# Designing a helical minibinder against CbpM

The site on chaperone modulatory protein CbpM, from Betaproteobacteria, poses a problem of mixed chemistry: a binder must cover a largely helical strip of aliphatic and aromatic side chains while accommodating the charged groups beside them. The binder here has 70 residues and meets this surface with two helices and the loop between them. All structures and effects on binding come from computational prediction, and none is measured.

Target sequence: MLLASQLTIPTKEATMQSSPFIELNEVAQLCQLDQEDLKELLDYGTIPVVASDSDDVCIPSTSLEALQKASQIRRDYALDLFTMAILVNYLERISELERTNSKLRDEVAQCSN

Starting binder: SGEEEEEMEEQAFKILKEMLKAFVKANSDNEEALDKIVKVAVDISRDKLGDPEITEDEIQDMLEDFLAAQ

Here is the predicted structure of the unmutated complex.
């Protein structure tokens, strides 16, 4: 989120502080990736990217967990970056399924006998 | 509710199968990469999908089926 009198575009997906986007420099550090490797990974096109107002490239914060896990797996098994890009795509789908399952289990538990 | 849990498990298994197909398509001639992919798929299934009983042999069988279908 941009503060300090920045224009606030009033959507839930706009540049929010706690949610939507993380700059690539920070992504590289959090995922323990070289900048060059991260750029190559993004060139495969499996990870959504957006440009910020400052011309920095960002990824959605919801992709960070999958990217961190994929980077760990890449290091553990010595995968190439193309294989890692595929892995990220499916880890994001798995994470979304896990979130959906958690919500449904909570809703079922609320529906008493 | 038991039916919905089974559907979620089937969806998770479909995601795993789709991932394996993509890995095979990308690495079909690279035996070393395919060996790594088997281990990665087992790790993901146990850690992310909550299936602690899936085995390397089961993943290997699926991978070989996808290779044969290439």
């Amino acid at each position: 989120m941009l503060l300090a009198s920045q224009l606030t575009i009033p959507t839930k997906e706009a540049t929010m502080q706690s949610s939507p986007f993380i700059e690539l420099n920070e992504v590289a550090q959090l995922c323990q990736l070289d900048q060059e490797d991260l750029k190559e990974l993004l060139d495969y096109g499996t990870i959504p990217v957006v440009a910020s107002d400052s011309d920095d490239v960002c990824i959605p914060s919801t992709s960070l967990e999958a990217l961190q896990k994929a980077s760990q797996i890449r290091r553990d098994y010595a995968l190439d970056l193309f294989t890692m890009a595929i892995l990220v795509n499916y880890l994001e789908r798995i994470s979304e399924l896990e979130r959906t399952n958690s919500k449904l289990r909570d809703e079922v538990a609320q529906c008493s006998n | 509710s038991g039916e919905e849990e089974e559907e979620m498990e089937e969806q998770a298994f479909k995601i795993l199968k789709e991932m394996l197909k993509a890995f095979v398509k990308a690495n079909s001639d690279n035996e070393e990469a395919l060996d790594k992919i088997v281990k990665v798929a087992v790790d993901i299934s146990r850690d992310k999908l909550g299936d602690p009983e899936i085995t390397e042999d089961e993943i290997q069988d699926m991978l070989e089926d996808f290779l044969a279908a290439q």

Residues cited with numbers below 50 belong to the binder, and the rest to the target. Each round modifies the working design, the best so far, and is compared with it.

## The central contacts of both helices

Round 1 puts arginine in place of Ile15, which packs against target Tyr90, Arg93 and Ile94, and glutamate in place of Ile44, which meets Ile73, Leu87 and Leu91. The changes are predicted to hurt binding. No reliable pose emerges, plausibly because both put charge against nonpolar surface.

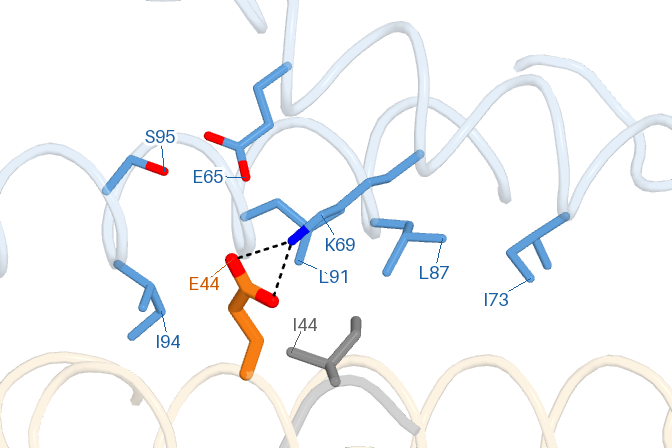
Glutamate in place of Ile44 near target Ile73, Leu87 and Leu91, with the old side chain gray, the new one orange and target residues blue. Dashes in these pictures mark polar contacts in a single prediction; the discussion ignores those that don't recur across predictions.

Round 2 has phenylalanine in place of Glu5, which grazes target Arg105; arginine in place of Glu18, which contacts Tyr90 and pairs with Arg93; and lysine in place of Val40, which sits among Ile73, Tyr77, Leu79 and Leu87. Predicted affinity is sharply lowered. The complex cannot be placed with confidence, and buried charge at 40 or repulsion from Arg93 could be responsible.

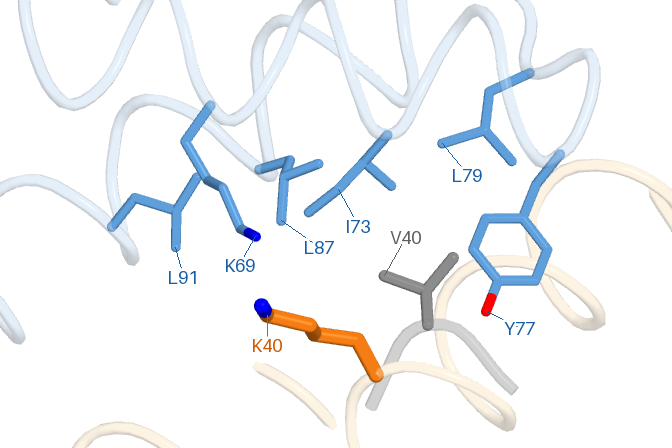
Lysine in place of Val40, laid onto the earlier pose, near target Ile73, Tyr77, Leu79 and Leu87.

Round 3 uses aspartate in place of Glu18, tryptophan in place of Ala22 and phenylalanine in place of Leu49. Glu18 and Ala22 both touch target Tyr90, and Leu49 touches Ile94. As a result of the changes, computed affinity decreases. Asp18 keeps Tyr90 but loses the Arg93 salt bridge, perhaps through shorter reach. Trp22 meets Ile86 instead of Tyr90, and Phe49 finds no steady partner.

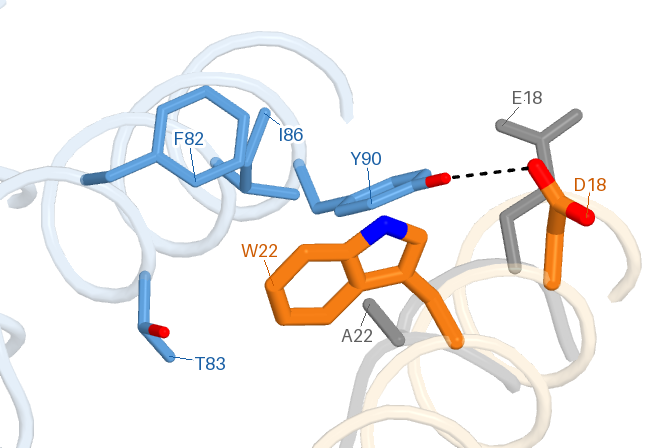
Tryptophan in place of Ala22 and aspartate in place of Glu18, with the old binder laid onto the new pose, near target Ile86 and Tyr90.

Round 4 combines isoleucine in place of Met19, which rests on target Tyr90, glutamate in place of Val40 in its nonpolar cluster, and histidine in place of Leu49 beside Ile94. The predicted result is a large loss. The pose is uncertain, as with lysine at 40, suggesting that this spot resists either charge, though neither is tested alone.

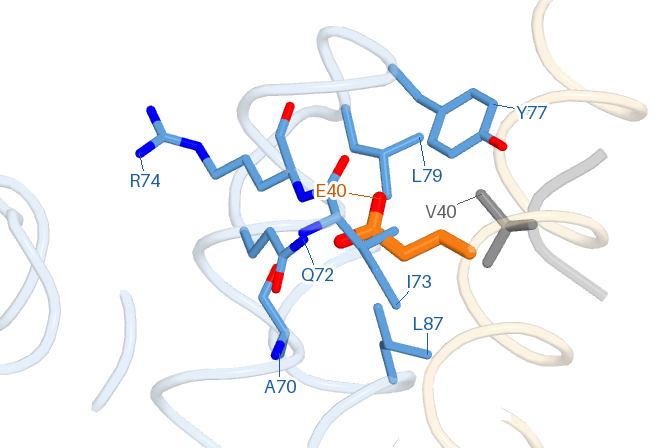
Glutamate in place of Val40, laid onto the earlier pose, near target Ile73, Tyr77, Leu79 and Leu87.

Round 5 makes a single change, isoleucine in place of Val40, against target Ile73, Tyr77, Leu79 and Leu87. It is predicted to hurt binding. Ile40 loses Leu87, and the neighboring Ile44 loses Ile73. Even one extra carbon appears to disturb the fit.

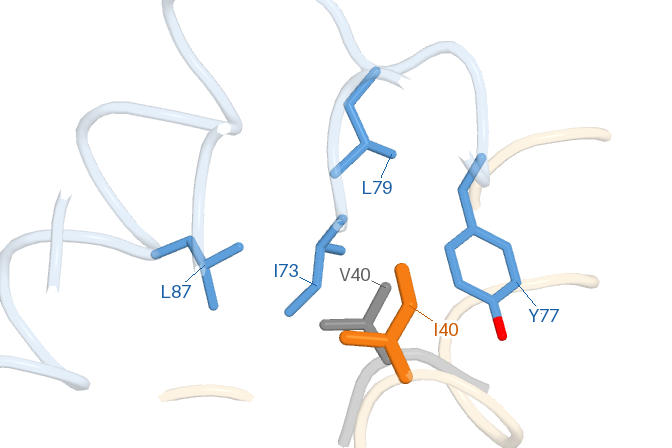
Isoleucine in place of Val40, with target Ile73, Tyr77, Leu79 and Leu87.

Round 6 considers threonine in place of Ile15, which spans target Tyr90, Arg93 and Ile94. Modelled affinity is lowered. The smaller, more polar Thr15 no longer reaches Ile94, and Glu18 leaves Tyr90, so looser packing may contribute.

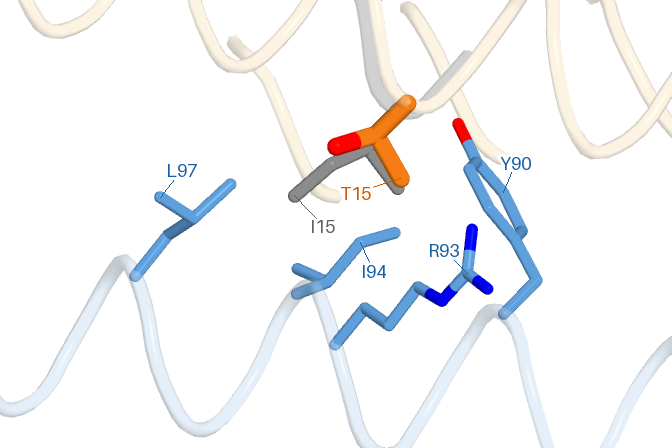
Threonine in place of Ile15, with target Tyr90, Arg93 and Ile94.

Round 7 puts methionine in place of Glu5, at the fringe by target Arg105, with asparagine in place of Ile15 and tryptophan in place of Leu49, both of which contact Ile94. Predicted affinity roughly holds, and the working design stays. Met5 has no steady contact, Trp49 only brushes Ile94, and Asn15 loses it just as threonine does. New packing of Leu16 on Tyr90 and Ala22 on Ile86 may compensate, so losing that contact is not always costly.

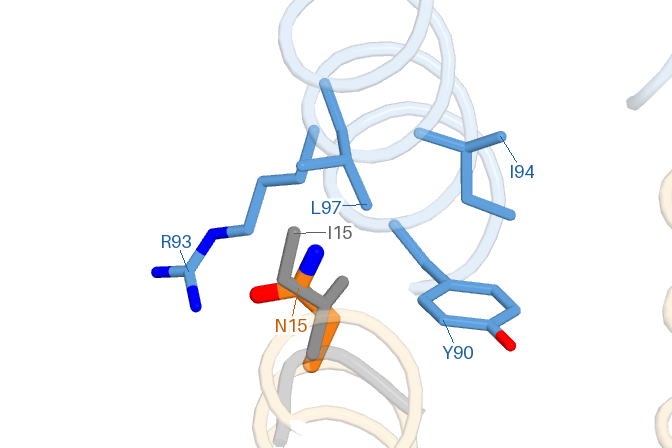
Asparagine in place of Ile15, with target Tyr90, Arg93 and Ile94.

Round 8 has threonine in place of Ile15, beside target Ile94, with aspartate in place of Glu18 and glutamate in place of Asp47, which pair with Arg93 and Lys69 respectively. The computed result is a loss. Thr15 again misses Ile94, and both salt bridges disappear, suggesting that side-chain length matters even when charge is conserved.

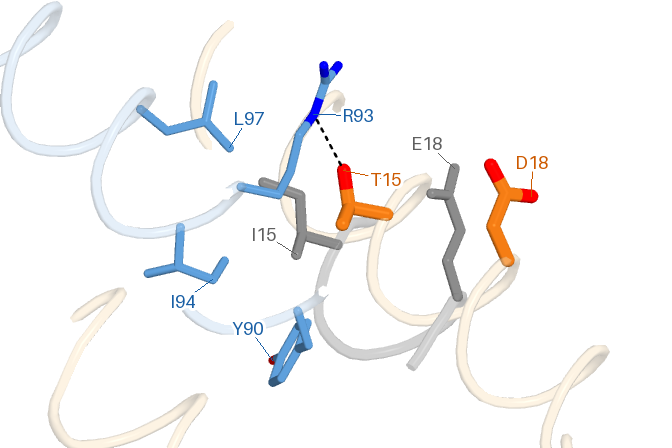
Threonine in place of Ile15 and aspartate in place of Glu18, with target Tyr90, Arg93 and Ile94.

## The ends of the helices and the connecting loop

Round 9 introduces leucine in place of Glu4, which has no steady contact; phenylalanine in place of Met8, which lies on target Leu97, Thr100 and Asn101; and tyrosine in place of Lys48, which pairs with Glu65 and Glu98 and touches Ile94. The changes are predicted to help binding, and all are carried forward. Leu4 reaches Leu104 and Val108, while Phe8 covers Leu97, Glu98 and Asn101. Tyr48 packs on Leu91 and Ile94 and hydrogen-bonds to the Leu91 backbone. Wider nonpolar coverage probably outweighs the lost salt bridges, though no single change can be credited.

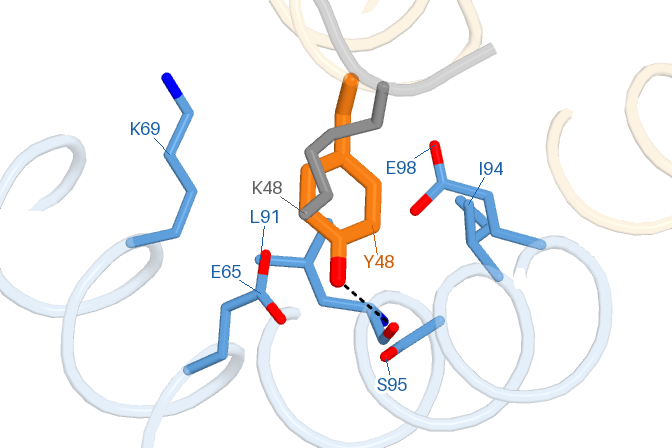
Tyrosine in place of Lys48, with target Glu65, Leu91, Ile94 and Glu98.

Round 10 has phenylalanine in place of Glu18, the partner of target Arg93; arginine in place of Asn27, which hydrogen-bonds to Thr83; and glutamate in place of Lys36, which bonds to the Tyr77 and Ala78 backbone. Predicted affinity is greatly lowered. No dependable pose remains. Phenylalanine cannot form a salt bridge, and glutamate cannot donate hydrogen bonds to backbone carbonyls; either could matter.

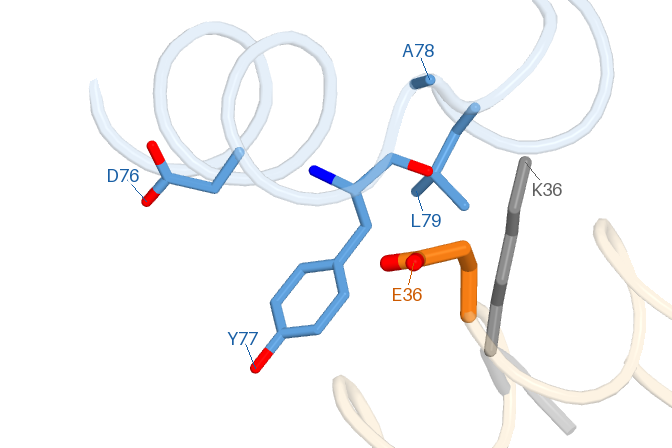
Glutamate in place of Lys36, laid onto the earlier pose, near target Tyr77, Ala78 and Leu79.

Round 11 uses leucine in place of Ala26, against target Phe82; methionine in place of Ile44, against Ile73, Leu87 and Leu91; and arginine in place of Tyr48, against Leu91 and Ile94. Modelled affinity decreases. Leu26 keeps Phe82, but Met44 loses Ile73. Arg48 trades its packing for bonds to Ser95 and Glu98, which may be a poor exchange where water competes for polar groups.

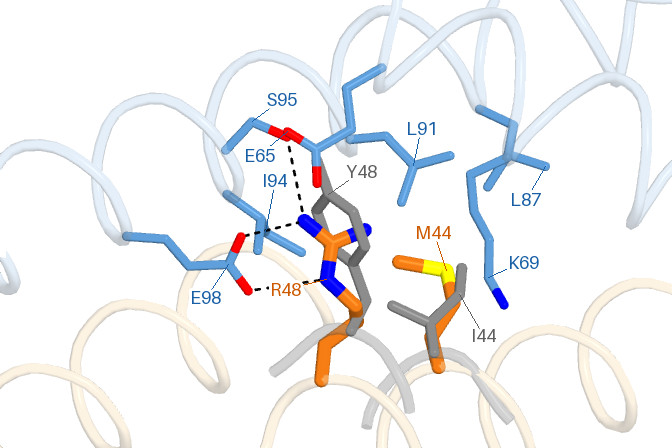
Arginine in place of Tyr48 and methionine in place of Ile44, with target Leu87, Leu91, Ile94, Ser95 and Glu98.

Round 12 examines tyrosine in place of Asn27, the loop residue hydrogen-bonded to target Thr83. The predicted result is a gain, and Tyr27 joins the working design. It retains a bond to Thr83 and adds packing on Phe82 and Thr83, so the likely benefit is extra buried surface with the polar contact preserved.

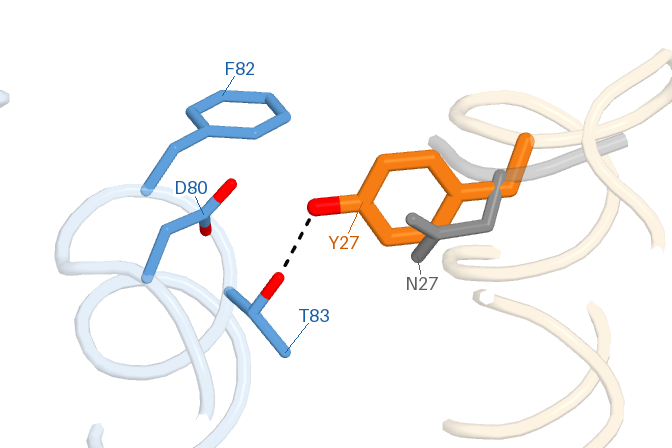
Tyrosine in place of Asn27, with target Asp80, Phe82 and Thr83.

## The second helix and its neighbors on the first

Round 13 puts phenylalanine in place of Ile44, now touching target Ile73 and Leu91, and leucine in place of Tyr48, now modelled against Lys69. The changes are expected to hurt binding. Phe44 meets Leu87, Leu91 and Ile94 but leaves Ile73, while Leu48 only skims Ile94 and Glu98. Both remain nonpolar, which points to shape as the difficulty.

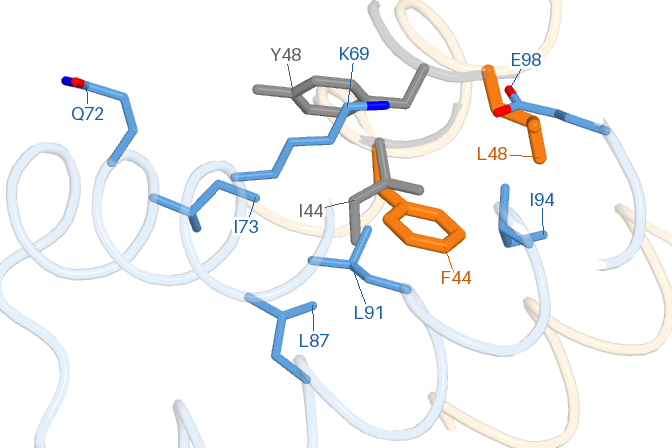
Phenylalanine in place of Ile44 and leucine in place of Tyr48, with target Lys69, Ile73, Leu87, Leu91 and Ile94.

Round 14 considers valine in place of Ala12, which grazes target Leu97, and histidine in place of Lys39, which lies against Tyr77. Predicted affinity is raised, and both changes are kept. His39 retains Tyr77, Val12 packs on Ile94 as Leu49 leaves it, and Val40 regains Leu87. Valine may fill a small gap, but its effect is not isolated.

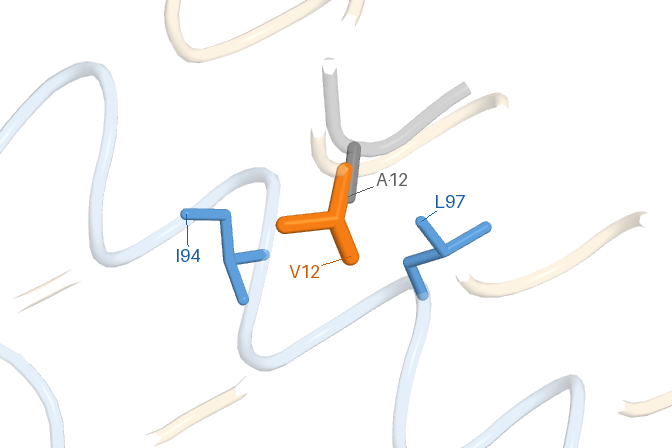
Valine in place of Ala12, with target Ile94 and Leu97.

Round 15 combines glutamine in place of Ala22, on target Tyr90; serine in place of Ile37, in marginal contact with Thr83; and methionine in place of Ile44, on Ile73 and Leu91. Computed affinity decreases steeply. Gln22 adds Ile86 and a hydrogen bond to Tyr90, and Met44 adds Leu87, although Val40 loses Leu87 and Asp47 loses Lys69. These contacts hardly explain so large a fall; serine might weaken the binder's own core.

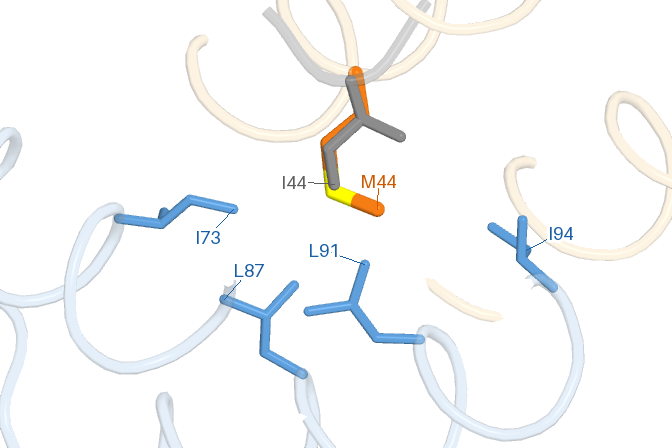
Methionine in place of Ile44, with target Ile73, Leu87 and Leu91.

Round 16 has histidine in place of Tyr27, on target Thr83; aspartate in place of His39, on Tyr77; and valine in place of Ile44, on Ile73 and Leu91. The predicted result is a loss. Asp39 keeps Tyr77, but His27 retains only the hydrogen bond and Val44 loses Ile73. The smaller side chains probably cover too little surface.

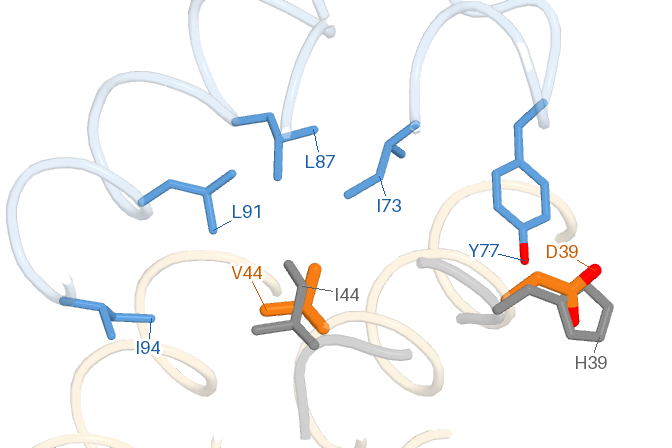
Valine in place of Ile44 and aspartate in place of His39, with target Ile73, Tyr77 and Leu91.

Round 17 tests lysine in place of Asp47, which forms a salt bridge with target Lys69. The change is predicted to be about neutral and is not adopted. Lys47 makes no steady contact, while Tyr48 gains a hydrogen bond to Lys69 and Tyr27 one to Asp80. The salt bridge appears dispensable, or these bonds offset it.

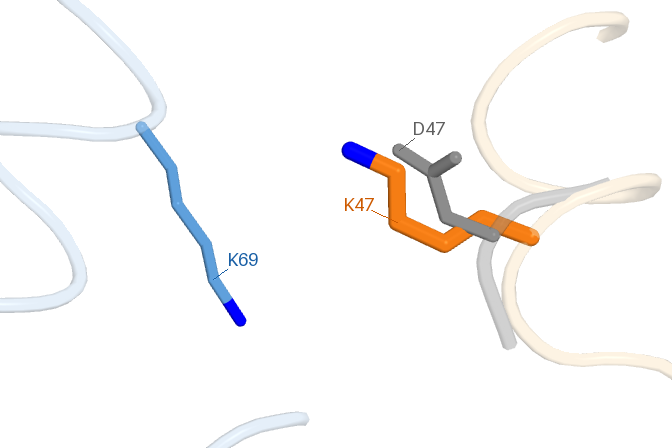
Lysine in place of Asp47, with target Lys69.

Round 18 considers isoleucine in place of Met19, which packs against target Tyr90. Modelled affinity is lowered. Ile19 still touches Tyr90, so the contacts offer no explanation, though a branched side chain may fit less well than flexible methionine.

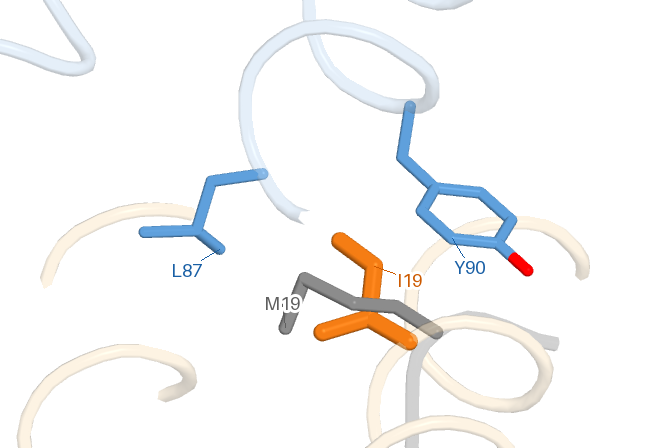
Isoleucine in place of Met19, with target Leu87 and Tyr90.

## The interface as a whole

The best design is that of round 14, carrying Leu4, Phe8, Val12, Tyr27, His39 and Tyr48. Its interface is modelled with confidence, and it is predicted to bind far better than the starting binder.

Final sequence: SGELEEEFEEQVFKILKEMLKAFVKAYSDNEEALDKIVHVAVDISRDYLGDPEITEDEIQDMLEDFLAAQ

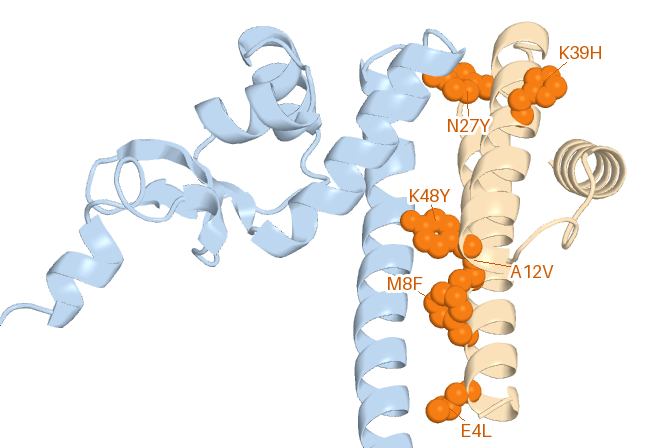
The final complex, with the target pale blue, the binder pale orange and side chains that differ from the start as orange spheres.

The predictions favor a closely fitted nonpolar center, with Ile15 and Met19 against target Tyr90, Phe23 against Ile86 and Leu87, and Val40 and Ile44 against Ile73. Single changes support isoleucine over threonine at 15, methionine over isoleucine at 19 and valine over isoleucine at 40. Ile44 is replaced only alongside other changes, always with a predicted loss.

Around this center, they favor wider coverage: tyrosine at 27 on target Thr83 and, on evidence from combined changes, Leu4 on Leu104, Phe8 on Leu97, and Val12 and Tyr48 on Ile94. Among the polar contacts, Glu18 with Arg93 and Lys36 with the target backbone appear worth keeping, whereas Asp47 is replaceable. The predictions argue against charge at 15, 40 or 44, against shortening Glu18, and against assuming that a similar side chain will fit equally well.